Q: How can a nanobody grip a patch where lysine charges and exposed backbone lie among a few greasy side chains? The patch belongs to a Cro/CI family transcriptional regulator from Burkholderiales.

Target sequence: MKHPIEKAAEIAGSEKALADWLGVTKAAVWQWKQEGRQPPIEHCPVIEKKTGGVVSRRELRPNDWAQIWPELVPLGQQELPNV

Starting nanobody: QVQLVESGGGLVQAGGSLRLSCAASGRTSSLKLMGWFRQAQGKEREFVATIIVRVGRTYYTNSVKGRFTISRDDATNTVYLQMNSLKPEDTAIYYCAASGRVNVDLISKEDFYDYWGQGTQVTVSS

Predicted complex (target, then binder):
């Protein structure tokens, strides 16, 4: 499985192009691909927007996207209140 | 190494419809963006519409919204431009264009597209 940051870099054209989109270094982009790392919260919407949705915030932060962006949780997956 | 071949141009009366096709061949798996530009006689080439291949999201220039629809057939690597309610000012050579990249801020810029077809003439008579 291709890392979502690798996918975003391919879509941008290079890791440098992705870094330029976000105003970070190539080294920072490379570090996000390492075990236990992930792109910062503030960069995920920019990646999603510039890729036209090909790389989503959900896949960039799979373990905590729903807590960060609760508005993205589909209505049918939300916990119903006690009714 | 990608080749783009347009078809479907022709003469049509104002208010009519026409469907353009663009078939891609070669290293088509690298393509991420496919779209259409047009050039009227004496004018610079201008953006018409584009589609992001993997997700199907579409973008249009304002003058064609509601009248033109871009679509793609996944099986054939073919992109279509359905043109309805045609006006004489839609008369132009229509070019298919493609890119191996996506940047939504640059989708209307010709320099962002690396591959181009030969163009197909669309003429809308009054």
């Amino acid at each position: 499985m291709k890392h979502p940051i690798e996918k975003a870099a391919e879509i941008a054209g290079s890791e440098k192009a992705l870094a330029d989109w976000l105003g970070v270094t190539k080294a920072a982009v490379w570090q996000w691909k390492q075990e236990g790392r992930q792109p910062p919260i503030e960069h995920c919407p920019v990646i999603e927007k510039k890729t036209g949705g090909v790389v989503s915030r959900r896949e960039l932060r799979p373990n905590d996207w729903a807590q960060i962006w609760p508005e993205l949780v589909p209505l049918g997956q939300q916990e119903l209140p006690n009714v | 190494q990608v080749q783009l071949v347009e078809s479907g141009g022709g003469l049509v009366q104002a208010g009519g419809s026409l469907r353009l096709s663009c078939a891609a061949s070669g290293r088509t798996s690298s393509l991420k963006l496919m779209g259409w530009f047009r050039q009227a006689q004496g004018k610079e080439r201008e953006f018409v519409a584009t589609i992001i291949v993997r997700v199907g999201r579409t973008y249009y220039t304002n003058s064609v919204k509601g009248r033109f629809t871009i679509s793609r057939d996944d099986a054939t690597n073919t992109v279509y431009l359905q043109m309805n309610s045609l006006k004489p000012e839609d008369t132009a050579i229509y070019y298919c264009a493609a890119s191996g990249r996506v940047n939504v801020d640059l989708i209307s810029k010709e320099d962002f597209y690396d591959y181009w077809g030969q163009g197909t003439q669309v003429t809308v008579s009054s």

A: It has to match charges, pair with backbone and cover nonpolar surface at once. Every structure and effect here comes from computational prediction, not measurement. Numbering runs sequentially along each chain, without an antibody scheme.

Initially, the binder's CDR3 forms backbone hydrogen bonds from Val102 to target Ile11 and from Val104 to target Lys50, while its Asp105 makes a salt bridge to that lysine. CDR2 covers target Gly52 and Val54, with binder Arg54 near the like charge of target Lys7. CDR1 rests against target Glu10 and Ile11.

Q: What happens to binding when the nanobody carries p.Asn103Asp?

A: It probably improves. In CDR3, Asn103 only lies against target Trp21. The similarly sized aspartate keeps that contact, hydrogen-bonds to the tryptophan, and packs and forms a salt bridge with target Lys50. That apparently outweighs binder Lys32 losing touch with target Glu10. This becomes the parent, the running best on which the next round builds.

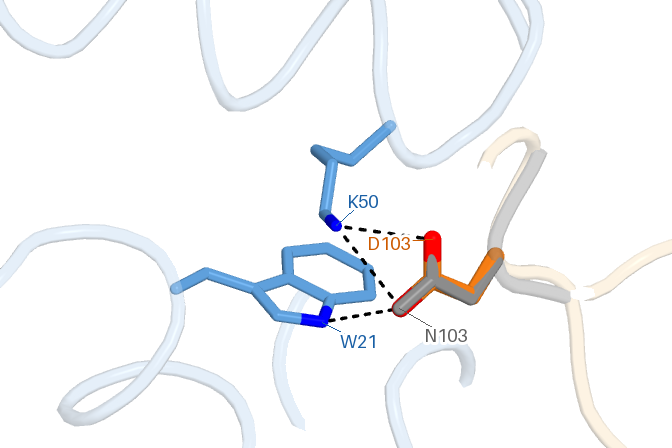
The p.Asn103Asp swap beside target Trp21 and Lys50, with the old side chain gray, the new one orange and target residues blue. These views use one predicted model apiece and draw its polar contacts as dashes; the description keeps to bonds found in a majority of the models.

Q: What consequence does p.Tyr59Lys + p.Arg101Asn have?

A: Predicted binding becomes much weaker, with no reliable pose. In the parent, CDR2's Tyr59 grazes target Gly52 and CDR3's Arg101 lies against target Gly13. Asparagine may be too short to cover that loop, but the swaps cannot be judged separately.

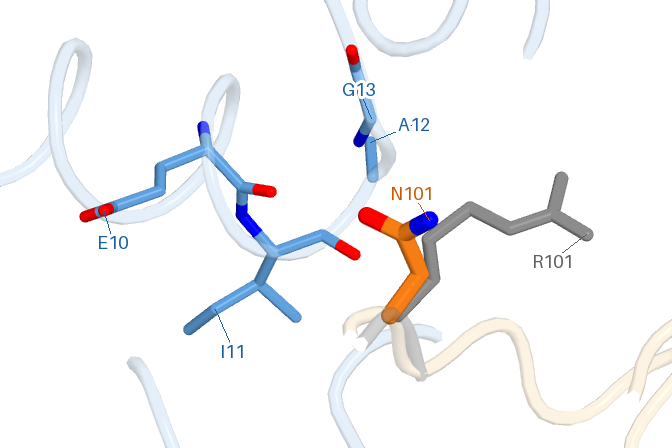
The p.Arg101Asn swap, overlaid on the parent's pose, near target Glu10, Ile11, Ala12 and Gly13.

Q: Would p.Asp103Gly count as affinity maturation?

A: No, predicted affinity erodes sharply, and the binder has no dependable placement. Glycine removes the side chain that engages target Trp21 and Lys50, and may also loosen CDR3.

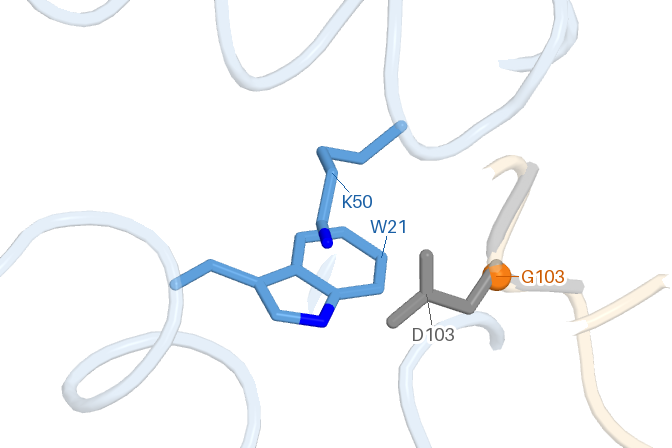
The p.Asp103Gly swap, superimposed on the parent's pose, with target Trp21 and Lys50.

Q: Does p.Val102Met disrupt association?

A: Yes, severely in the prediction, leaving the pose uncertain. Val102 packs against target Ile11 and Thr51 while pairing with the Ile11 backbone. Long, flexible methionine may fit there less well than a compact, branched side chain.

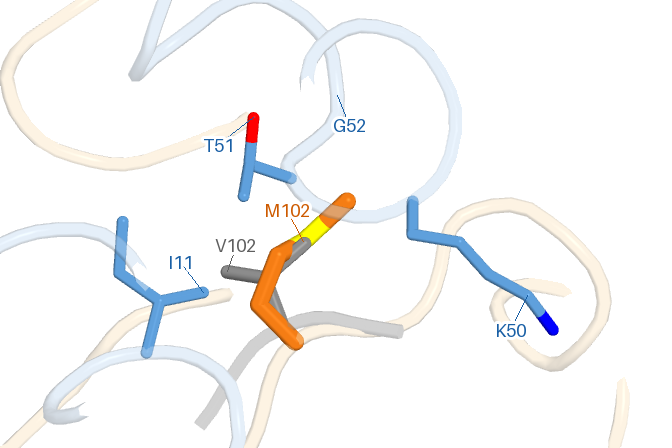
The p.Val102Met swap among target Ile11, Lys50, Thr51 and Gly52.

Q: Explain what p.Tyr59Trp does.

A: It leaves predicted binding about unchanged. Tyrosine only brushes target Gly52, and tryptophan finds no lasting contact, suggesting a peripheral position. Binder Lys32 also slips off target Ile11 without evident penalty. The parent stays.

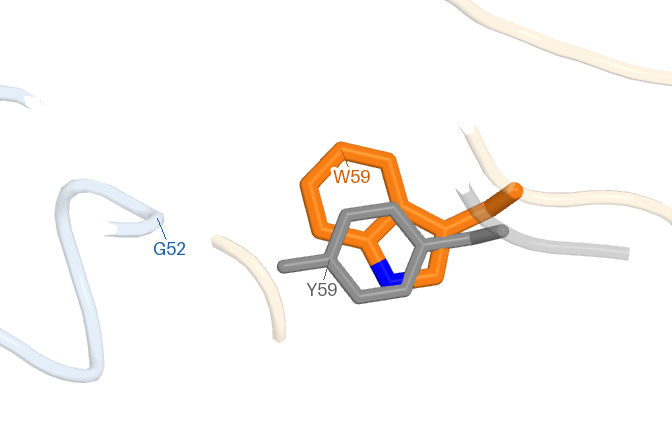
The p.Tyr59Trp swap near target Gly52.

Q: Does p.Gly100Thr + p.Val102Pro cost us anything?

A: Yes, much of the predicted binding, along with any trustworthy pose. CDR3's Gly100 hardly reaches target Glu10, whereas Val102 pairs with the backbone of target Ile11. Proline lacks an amide hydrogen and constrains the chain, so it could spoil that pairing, though threonine may contribute.

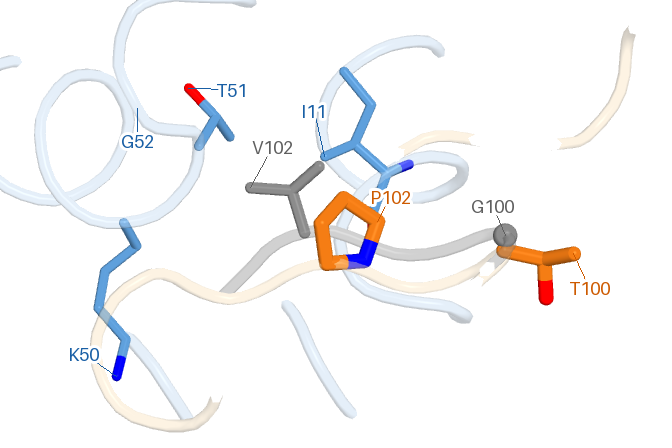
The p.Gly100Thr + p.Val102Pro swaps, placed on the parent's pose, with target Ile11, Lys50, Thr51 and Gly52.

Q: What happens with p.Lys32Leu?

A: Binding probably improves. Both residues pack against target Ile11 from CDR1, but leucine offers a wholly nonpolar side chain, plausibly a better neighbour for isoleucine than a charged one. This is the new parent.

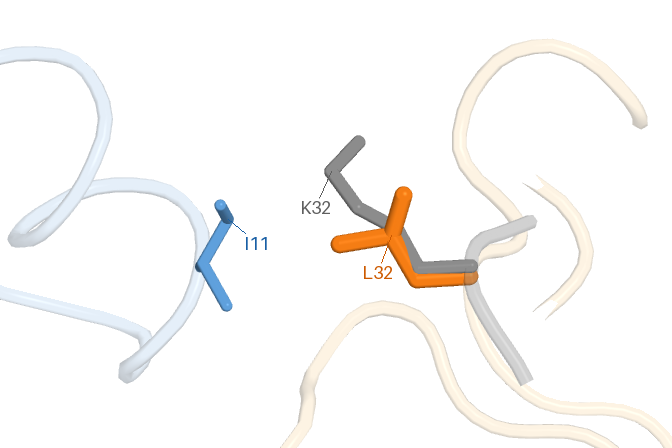
The p.Lys32Leu swap against target Ile11.

Q: What follows from p.Leu32Lys + p.Ile52Glu + p.Arg57Ser + p.Tyr59Ile?

A: Computed binding becomes far weaker, and no clear pose emerges. This undoes the leucine gain and changes three CDR2 residues around target Gly52: Ile52, which covers it, Arg57, which also hydrogen-bonds to its backbone, and the marginal Tyr59. Stripping that cover is a plausible cause, but no single swap can be blamed.

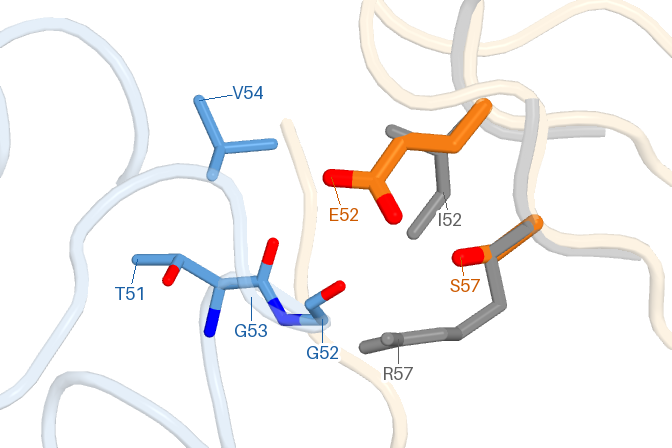
The p.Ile52Glu and p.Arg57Ser swaps, overlaid on the parent's pose, by target Thr51, Gly52, Gly53 and Val54.

Q: Is p.Asp103Met an affinity-maturing change?

A: No, modelled affinity falls steeply, and the binder's position is unresolved. Methionine could offer greasy contact to target Trp21, but cannot reproduce aspartate's hydrogen bond or its salt bridge to target Lys50. The spot seems to prefer a short polar group.

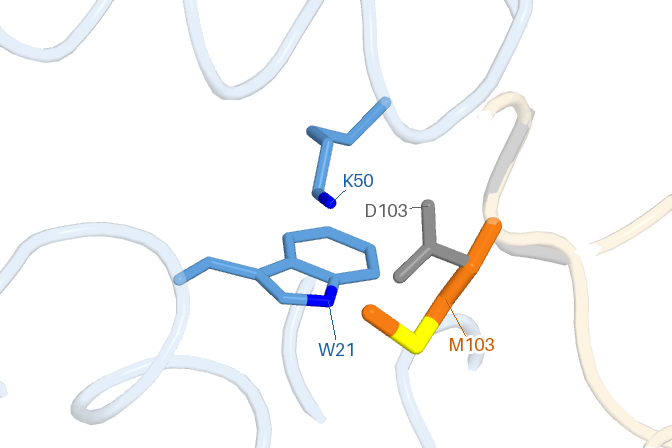
The p.Asp103Met swap, set on the parent's pose, beside target Trp21 and Lys50.

Q: Does p.Arg57Ile disrupt association?

A: Yes, it is predicted to do so badly. Arginine lies against target Gly52 and hydrogen-bonds to its backbone, while isoleucine scarcely reaches it. Since glycine has no side chain to grip, a long hydrogen-bond donor probably suits it better.

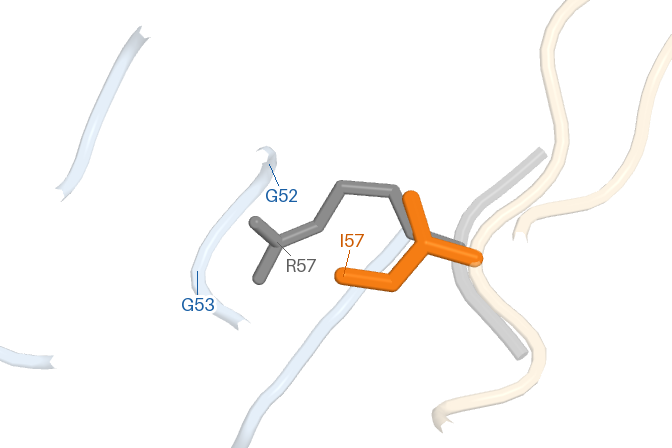
The p.Arg57Ile swap near target Gly52 and Gly53.

Q: Explain the effect of p.Arg54Asp + p.Val102Ile.

A: The pair enhances predicted binding. Ile102 retains valine's branching, its backbone bond to target Ile11 and its packing against target Ile11 and Thr51, while adding a carbon. Binder Arg54 has no persistent contact in the parent, and aspartate just grazes target Val54, though its charge may suit nearby target Lys7. Either swap could be responsible, and both enter the parent.

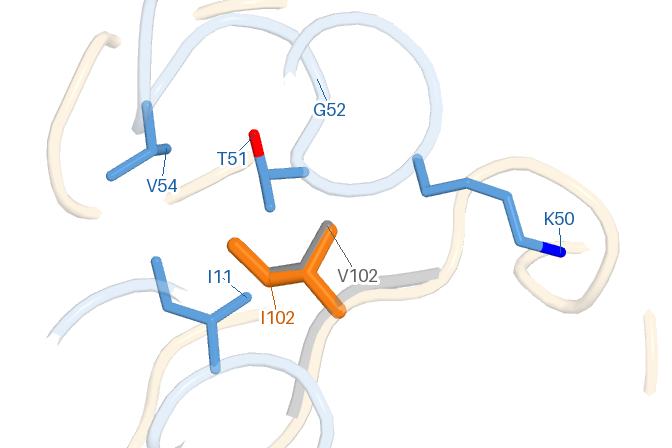
The p.Val102Ile swap among target Ile11, Lys50, Thr51, Gly52 and Val54.

Q: Does p.Ser108Asn cost anything?

A: No, predicted binding holds. Neither residue at this CDR3 position keeps contact with the target. Binder Asp54 settles against target Val54 without apparent benefit, and the parent is retained.

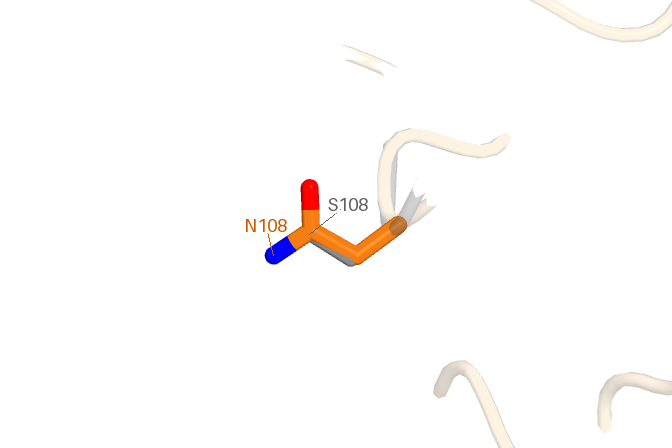
The p.Ser108Asn swap, with no target residue close enough to draw.

Q: What happens with p.Asp54Asn + p.Asp103Trp?

A: Binding probably deteriorates greatly. Trp103 packs against target Ala12, Leu18, Trp21 and Lys50, and binder Asp105 and Leu106 gain packing on target Lys50 and Trp21 respectively. Yet aspartate's hydrogen bond and salt bridge vanish, and binder Asn54 loses its light touch on target Val54. Extra packing apparently cannot make up for the lost polar pairing, though both swaps remove a negative charge and either may matter.

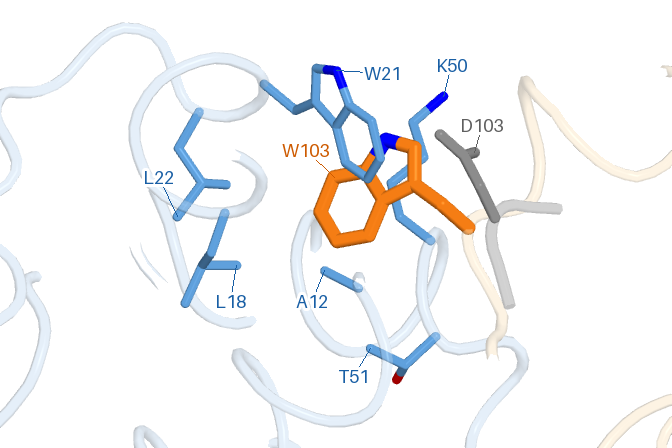
The p.Asp103Trp swap with target Ala12, Leu18, Trp21, Leu22, Lys50 and Thr51.

Q: What consequence does p.Ser99Ala have?

A: Essentially none is predicted. Neither side chain at this CDR3 position engages the target steadily. Binder Arg101 loses contact with target Gly13, which suggests that contact is dispensable. The swap is not kept.

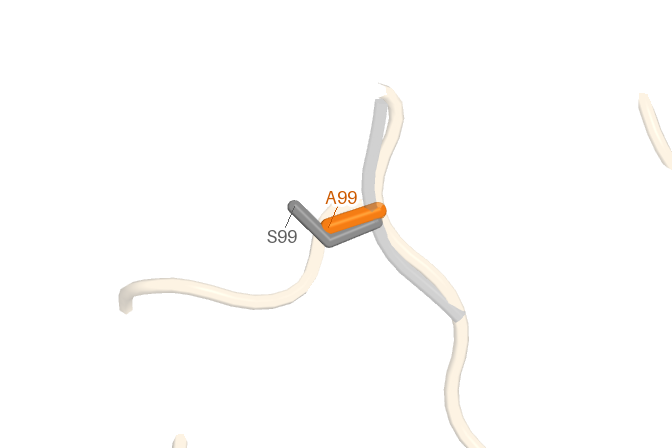
The p.Ser99Ala swap, with no target residue near enough to show.

Q: Would p.Asp54Glu + p.Gly100Leu + p.Ser108Asn + p.Asp114Asn mature affinity?

A: Yes, according to the prediction. Binder Glu54, one carbon longer than aspartate, trades a faint contact with target Val54 for a salt bridge to target Lys7. Leu100, like glycine, only skims target Glu10, and binder positions 108 and 114 remain without stable contacts. The salt bridge is the likeliest explanation, although it is not tested alone. All four swaps carry forward.

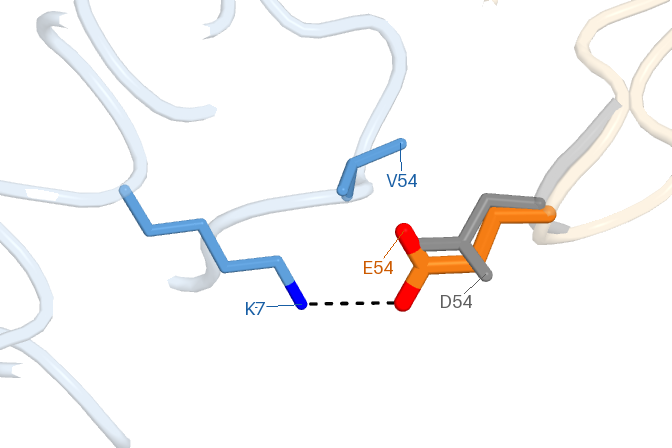
The p.Asp54Glu swap with target Lys7 and Val54.

Q: Does p.Tyr59Leu + p.Leu100Tyr + p.Ile102His + p.Asp105Gln disrupt association?

A: Yes, heavily in the prediction, with no credible pose. Binder positions 59 and 100 are marginal in the parent. Histidine, however, puts a polar ring where isoleucine packs against target Ile11 and Thr51, and glutamine cannot keep Asp105's salt bridge to target Lys50. Those two are the natural suspects, but their shares are unknown.

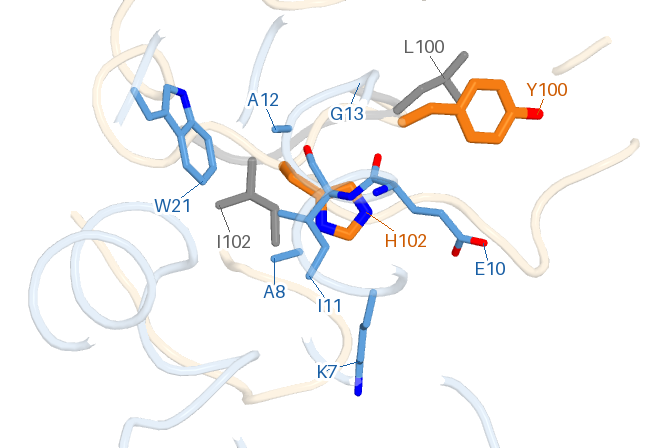
The p.Leu100Tyr and p.Ile102His swaps, overlaid on the parent's pose, near target Lys7, Glu10, Ile11 and Trp21.

Q: Which design is best overall?

A: The one carrying p.Lys32Leu + p.Arg54Glu + p.Gly100Leu + p.Val102Ile + p.Asn103Asp + p.Ser108Asn + p.Asp114Asn. Its interface is confidently modelled, and its predicted binding is far better than the starting nanobody's.

Final sequence: QVQLVESGGGLVQAGGSLRLSCAASGRTSSLLLMGWFRQAQGKEREFVATIIVEVGRTYYTNSVKGRFTISRDDATNTVYLQMNSLKPEDTAIYYCAASLRIDVDLINKEDFYNYWGQGTQVTVSS

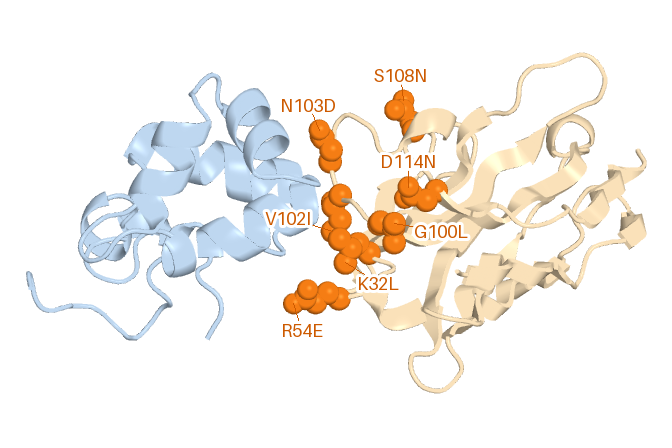
The whole final complex, with the target pale blue, the binder pale orange and side chains that differ from the start as orange spheres.

Q: What does this target want from a binder?

A: The predictions favor a CDR3 that pairs with the backbone of target Ile11 and Lys50 through binder positions 102 and 104, with valine or isoleucine at 102. Aspartate at binder 103 serves both target Trp21 and Lys50, supported by binder Asp105. Elsewhere on the binder, they favor leucine at 32 against target Ile11, arginine at 57 alongside Ile52 over target Gly52, and probably glutamate at 54 to reach target Lys7.

They argue against glycine or bulky nonpolar residues at 103, methionine at 102 and isoleucine at 57. Proline and histidine at 102 are also suspect, though seen only in combinations. The single swaps at binder positions 59, 99 and 108 make little predicted difference.